# Redesigning a minibinder against a Corynebacterium MmcQ-like protein

The target is an MmcQ-like protein from Corynebacterium.

Target sequence: MSTPLFDTARARCHDLPGAEKTFPFDGHNADIEVWKVRGKMFAMLTRGVVTLKADPHEAEMLRATHDWIQPGWHMNKRHWISVGDGVFAEGAQYLHDLVTDSYLLVAAGLPRRRRPVDPATFGRDEGG

Starting binder sequence: SEEERRREMRLAAIDFIVRAWIQAAYQFGDGFADGEDPNVPLPDPDEPYDEPLPTPEEIRRHIAEYRPYMSPSERRFALRYLRRREAAQ

Here is the predicted structure of the unmutated complex.
């Protein structure tokens, strides 16, 4: 399904080095779209939300600040958030940065040799 | 409308299958989804999945209810998950 929320998140996922789009159910189900880096999920696009990994402290603050950020849909609730289209009140860049943060957290969990980018330095511009 | 009702049932089926997929990853590791990368990223291993898992009876009931709104690969996954849950009891 194409929505502004998913189109925005997908565009950022596509641009992240080593990011691969997958469908866990054999492509028959375009309704469940999962983005992985080196086999590890960093974004799930389904059910009207984008589900992303977040630092547990930041996840708590994000949920407290925005009613359109909820605990990760079916995921560990301390480490994952689900972002609704209310994010556009902050702007598309806000979503872009959340996707990037998730990717970097997941990449940081990879063996150093397998990381497509250096999580400590990647994405430090003010991009917009 | 009938289109609206079908959409609602498809959304419920998605909810069931994604939940089952994530729960299976926590309980049995990766590799259950048809035709895709078997390495499902597990959440942080220091924060285990602690919500109640459905019983095999609940899984069977949901499969029967949602089958018309599921793809063949979703149906195959759900049946494999059911069998694994039954074997783990």
């Amino acid at each position: 399904m194409s929505t502004p929320l998913f189109d925005t998140a997908r565009a950022r996922c596509h641009d992240l080095p080593g990011a691969e789009k997958t469908f866990p159910f054999d492509g028959h189900n375009a309704d469940i779209e999962v983005w992985k880096v080196r086999g590890k999920m960093f974004a799930m696009l389904t059910r009207g939300v984008v589900t992303l990994k977040a630092d547990p402290h930041e996840a708590e603050m994000l949920r407290a600040t925005h009613d359109w950020i909820q605990p990760g849909w079916h995921m560990n609730k301390r480490h994952w958030i689900s972002v609704g289209d209310g994010v556009f009140a902050e702007g598309a860049q806000y979503l872009h940065d959340l996707v990037t943060d998730s990717y970097l957290l997941v990449a940081a969990g990879l063996p150093r040799r397998r990381r497509p980018v250096d999580p400590a330095t990647f994405g430090r511009d003010e991009g917009g | 409308s009938e289109e609206e009702r079908r959409r609602e049932m498809r959304l419920a089926a998605i909810d069931f299958i994604v939940r089952a997929w994530i729960q299976a990853a926590y309980q049995f590791g990766d590799g259950f989804a048809d035709g895709e990368d078997p390495n499902v990223p597990l959440p942080d291993p220091d924060e285990p999945y602690d919500e109640p898992l459905p019983t095999p009876e609940e899984i069977r009931r949901h499969i029967a209810e949602y089958r018309p709104y599921m793809s063949p690969s979703e149906r195959r996954f759900a049946l494999r998950y059911l069998r694994r849950r039954e074997a783990a009891q």

The structures and binding effects described here are computed estimates, not laboratory measurements.

## V18A

Predicted affinity decreases with V18A. In the binder's first helix, V18 packs against target residues I32, M44, W73 and H74, while alanine reaches only I32 and W73. Binder I22 picks up M44, but the smaller side chain probably leaves this largely hydrophobic pocket underfilled. The starting design remains the current lead.

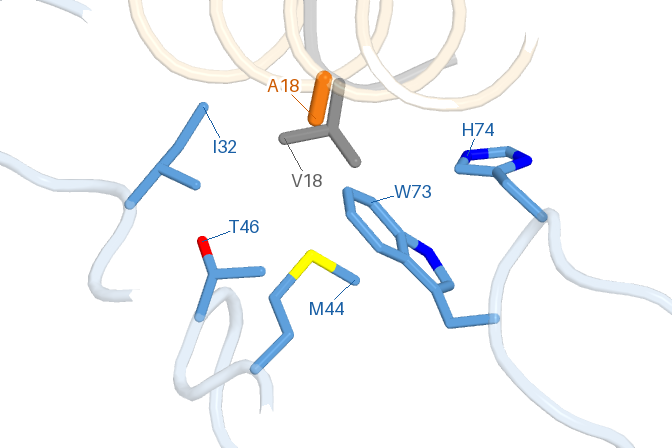
V18A near target I32, M44, W73 and H74, with the old side chain gray, the new one orange and target residues blue. In every panel, a dashed line is a polar contact in that particular model; only those that persist from model to model count as bonds in the text.

## I14L, D15F and E74Q

Together, I14L, D15F and E74Q come out far behind in the prediction. In the first helix, L14 keeps target D31 and I32 but loses R47. F15 lies against target R47 and W73, but cannot form aspartate's hydrogen bond to H74, and binder V18 also loses that histidine. In the third helix, Q74 still rests on target F25. Disruption around the histidine may be responsible, though no substitution can be singled out. The variant is dropped.

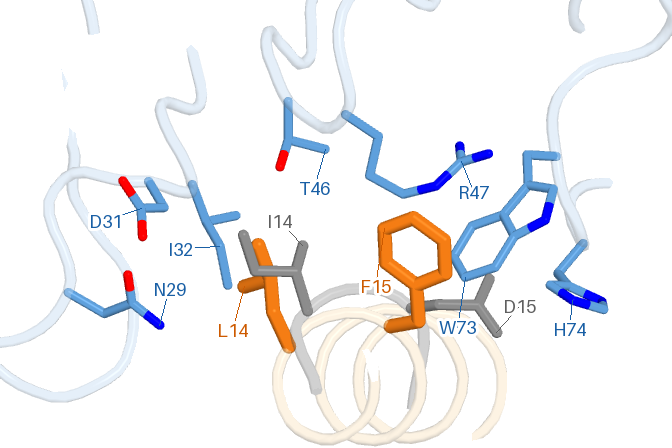
I14L and D15F with target D31, I32, R47, W73 and H74.

## I17F, W21D and I22F

Combining I17F, W21D and I22F in the first helix sharply decreases predicted affinity. The original residues cover a mostly nonpolar surface of the target: I17 meets F25, W21 meets P24, F25, V34 and M41, and I22 meets H74 and M75. The variant cannot be placed reliably on the target, so its contacts are unknown. A charge on this surface and crowding by the phenylalanines are both plausible causes. None of the three is kept.

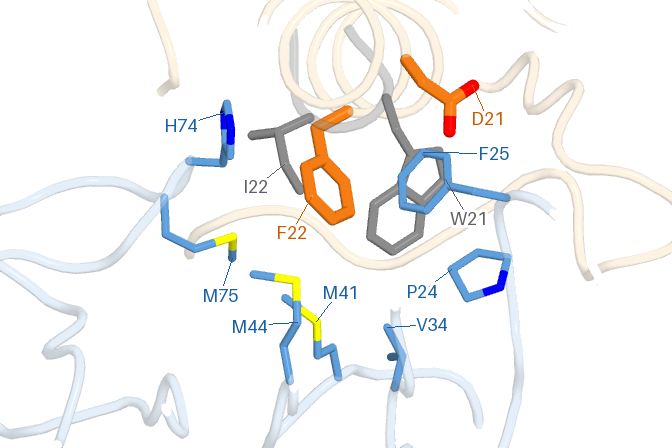
W21D and I22F with target P24, F25, V34, M41, H74 and M75.

## E4R

E4R leaves predicted affinity about the same. Neither side chain makes a lasting contact with the target from the start of the first helix, which likely explains why reversing the charge matters so little. E4 stays.

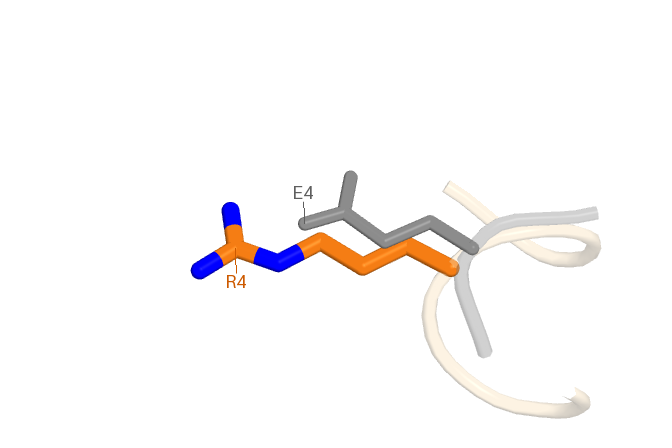
E4R, with no target residue close enough to be drawn.

## W21V

On its own, W21V is expected to hurt binding. Tryptophan's broad ring spans target P24, F25, V34 and M41, whereas valine touches only F25. The binder's long loop gains contacts through N39 and D50, apparently too little to compensate. Hydrophobicity alone seems insufficient here without size, and W21 is retained.

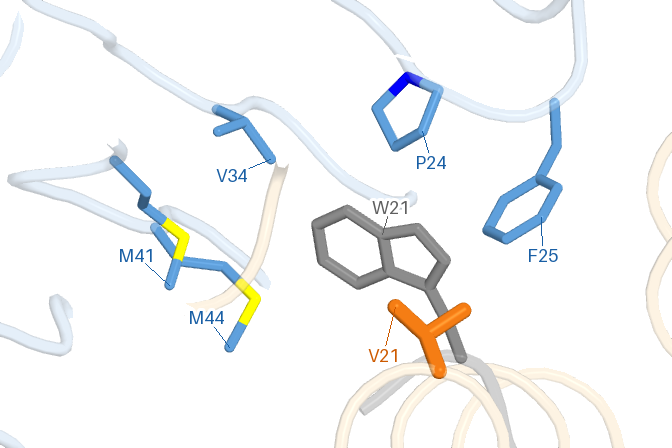
W21V with target P24, F25, V34 and M41.

## I14L, R19Q and P43L

With I14L, R19Q and P43L, predicted affinity increases. The helix positions keep their target partners: D31, I32 and R47 for L14, and H74 for Q19. In the loop, P43 only grazes target M75 and W80, while leucine packs against both. Nearby, binder V40 and L42 gain contacts with target G39 and K36, and P41 gains a backbone hydrogen bond to target K40.

A better-seated loop is a plausible explanation, but the substitutions are not tested separately. All three enter the current lead.

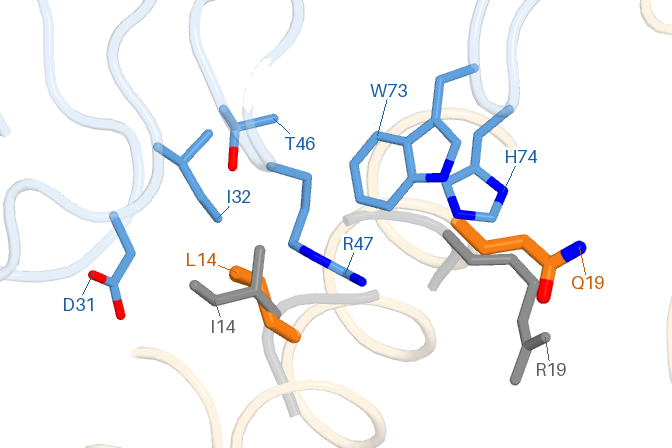
I14L and R19Q with target D31, I32, R47 and H74.

## Q19L

The prediction hardly moves for Q19L. Leucine leans on target H74 just as glutamine does, and a few contacts are traded elsewhere. The position appears to accept either a polar or a nonpolar side chain. The current lead keeps Q19.

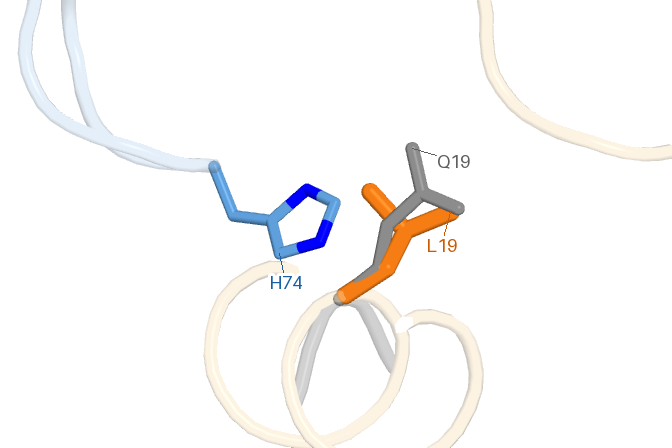
Q19L beside target H74.

## P48E

P48E comes out ahead in the prediction. Both residues hydrogen-bond to target N76 through the loop's backbone, and the only contact changes are losses, between binder W21 and target M41 and between binder E47 and target W80. The contacts therefore do not explain the gain, although removing proline may let the loop relax. E48 joins the current lead.

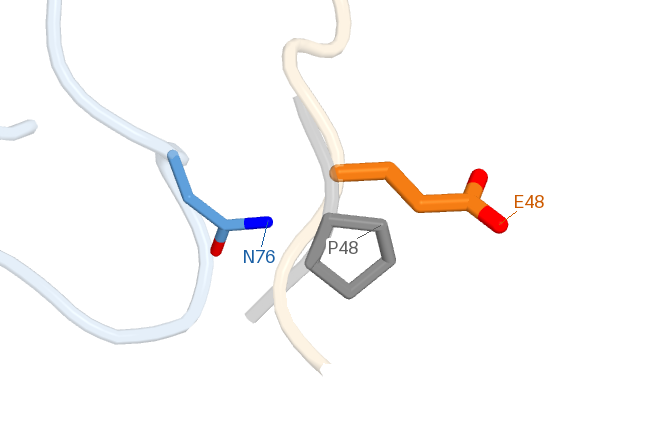
P48E beside target N76.

## L42V

A large decrease in predicted affinity follows L42V. In the loop, L42 packs on target K36 and M41 and pairs its backbone with that of M41. Valine merely brushes this strand, and binder A33 and D34 also lose their hold on target P24. Leucine's longer reach seems to anchor a whole stretch of loop, so it stays.

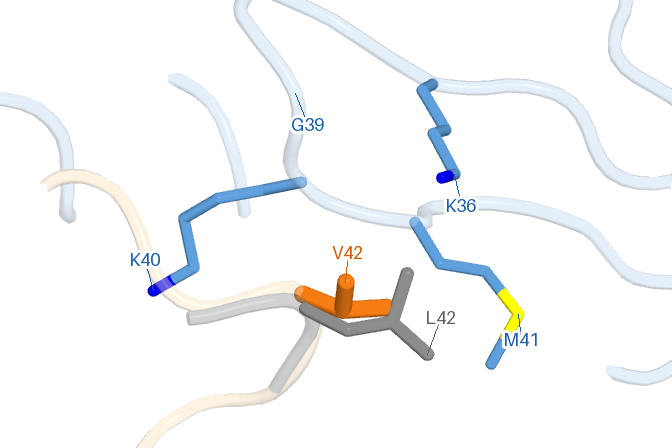
L42V with target K36, G39, K40 and M41.

## L43F

L43F puts the design behind the current lead in the prediction. Phenylalanine keeps leucine's contacts with target M75 and W80 and adds M41, but binder Y26 loses its hydrogen bond to the backbone of target N76. The ring may be too bulky to fit without shifting its neighbors. More contact need not mean a better design, and L43 is kept.

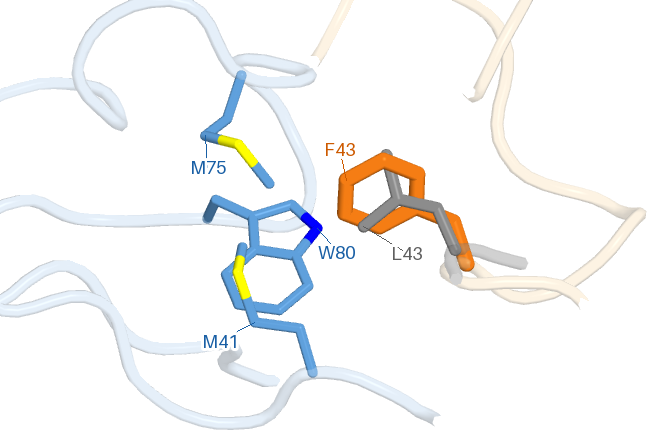
L43F with target M41, M75 and W80.

## A33M, E47Y and S73I

The set A33M, E47Y and S73I is expected to hurt binding badly. In the loop, E47 forms a salt bridge with target K53 and a hydrogen bond to W80. Tyrosine packs on target H79 and W80 but makes neither bond. M33 and the third helix's I73 both stay on target F25 while losing P24 and D26, respectively, and binder D34 loses its backbone bond to P24.

Trading polar bonds for bulk probably contributes, but the blame cannot be apportioned. The current lead is unchanged.

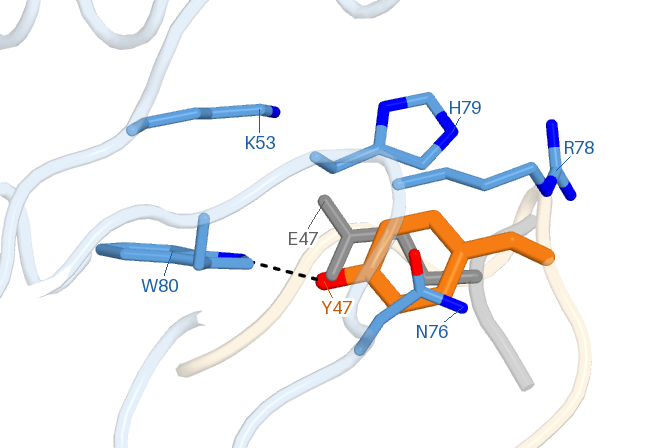
E47Y with target K53, N76, H79 and W80.

## I17R

Predicted affinity falls steeply with I17R. Arginine still touches target F25 from the first helix, but S73 and E74 in the binder's third helix no longer pack on that ring. A long, charged side chain likely disturbs the snug enclosure that isoleucine helps to form. I17 remains.

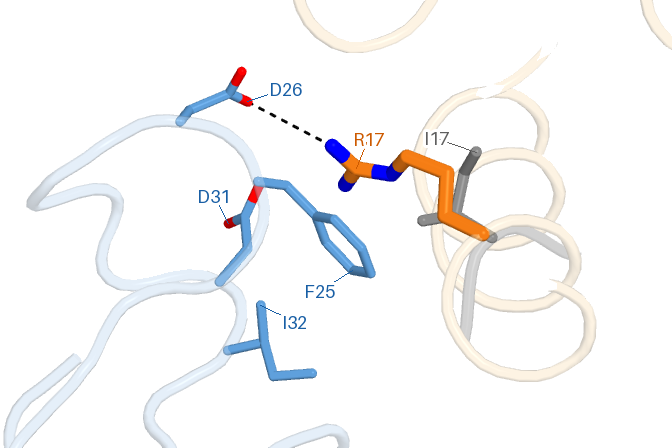
I17R with target F25, D26, D31 and I32.

## R10F

R10F decreases predicted affinity. Arginine in the first helix forms a salt bridge with target D31, while phenylalanine lies against target H28, N29 and A30 instead. Binder L14 also loses D31, and D34 loses its backbone bond to target P24. The new packing seems a poor substitute for the charge pair, and R10 is kept.

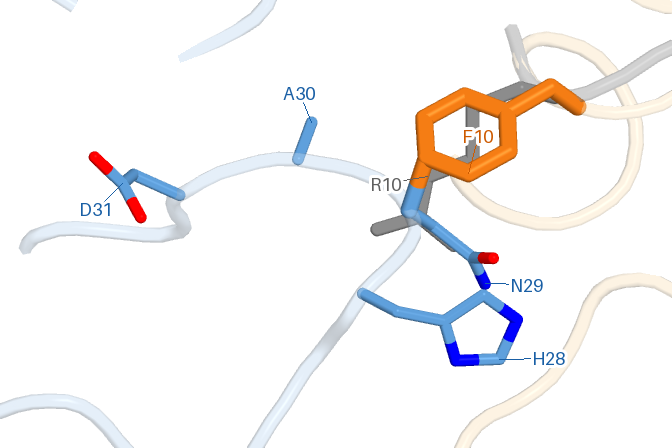
R10F with target H28, N29, A30 and D31.

## E51G

E51G is expected to help binding. Glycine gives up the loop glutamate's salt bridge to target K77, but neighboring binder D50 gains both a salt bridge and a backbone hydrogen bond to that lysine. Binder W21 also regains target M41, while L43 loses W80. Glycine's flexibility may let the loop present D50 more favorably. G51 is carried into the current lead.

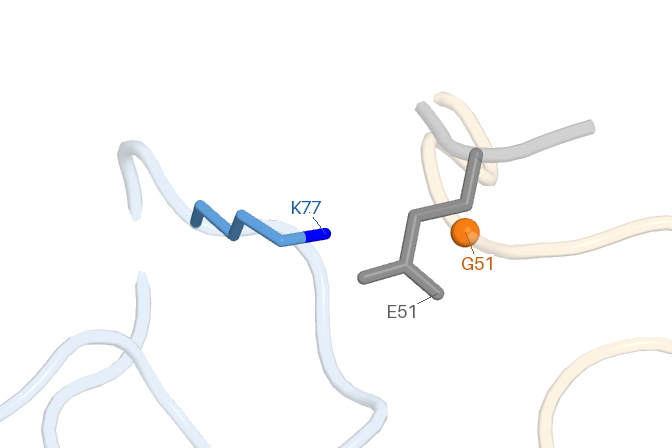
E51G beside target K77.

## V40E

V40E makes no real difference to predicted affinity. This loop position exchanges packing on target G39 for a salt bridge with target R114. The new pair may only repay the lost packing and the cost of drawing charges out of water. V40 stays.

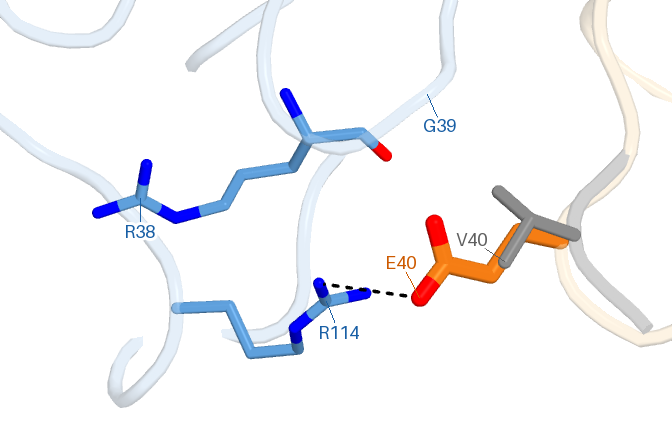
V40E with target R38, G39 and R114.

## E36K

The binder substitution E36K comes out far behind in the prediction. The loop's glutamate makes only glancing contact with the target's K36, and the new lysine finds no stable partner. Binder A33 and D34 lose their contacts with the target's P24–F25 loop. Repulsion between the lysines could displace this segment, which would explain why such a light contact matters. E36 is retained.

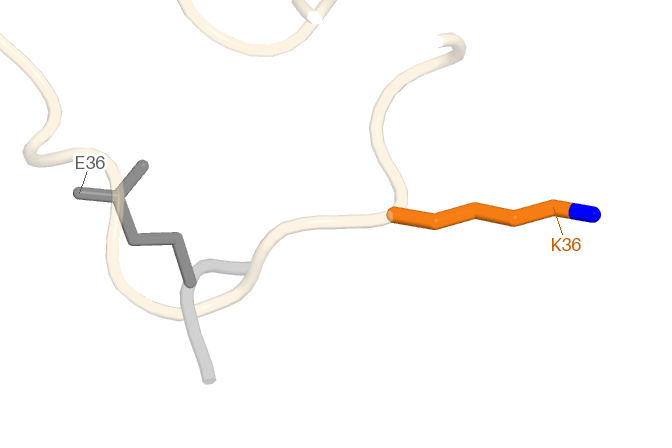
E36K, with the old binder laid onto the new pose and no target residue close enough to be drawn.

## L14I, V18A and Q19L

Made together in the first helix, L14I, V18A and Q19L decrease predicted affinity. Positions 14 and 19 keep their partners, but A18 retains only target W73, losing I32, M44 and H74. V18A is the likeliest cause, since it was unfavorable alone and Q19L was neutral, though L14I may contribute. The variant is set aside.

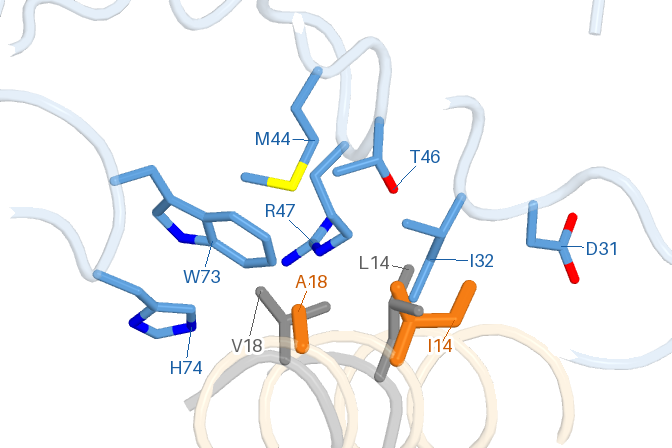
L14I and V18A with target D31, I32, M44, R47, W73 and H74.

## The resulting design

The best design carries I14L, R19Q, P43L, P48E and E51G, and its predicted affinity is far above that of the starting binder.

Final binder sequence: SEEERRREMRLAALDFIVQAWIQAAYQFGDGFADGEDPNVPLLDPDEEYDGPLPTPEEIRRHIAEYRPYMSPSERRFALRYLRRREAAQ

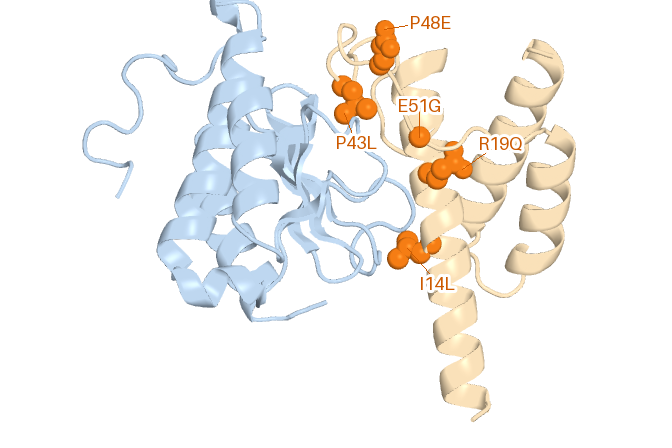
The final complex, with the target pale blue, the binder pale orange and the side chains that differ from the start as orange spheres.

## What this target wants from a binder

Along the binder's first helix, the predictions favor nonpolar side chains that fill the target's surface: isoleucine at 17 against F25, valine at 18 among I32, M44, W73 and H74, and tryptophan at 21 across P24, F25, V34 and M41. In the loop, they favor leucine at 42 against target K36 and M41, and leucine at 43 against M75.

Around this core, the preferred design pairs binder R10 with target D31, binder E47 with target K53, and binder D50 with target K77. It also has glutamate at 48 and glycine at 51, perhaps for the loop shape they allow. Binder positions 4, 19 and 40 tolerate the alternatives tried.

The predictions argue against shrinking binder residues 18, 21 or 42, enlarging 43 to phenylalanine, removing the positive charge at 10, or adding one at 17 or 36.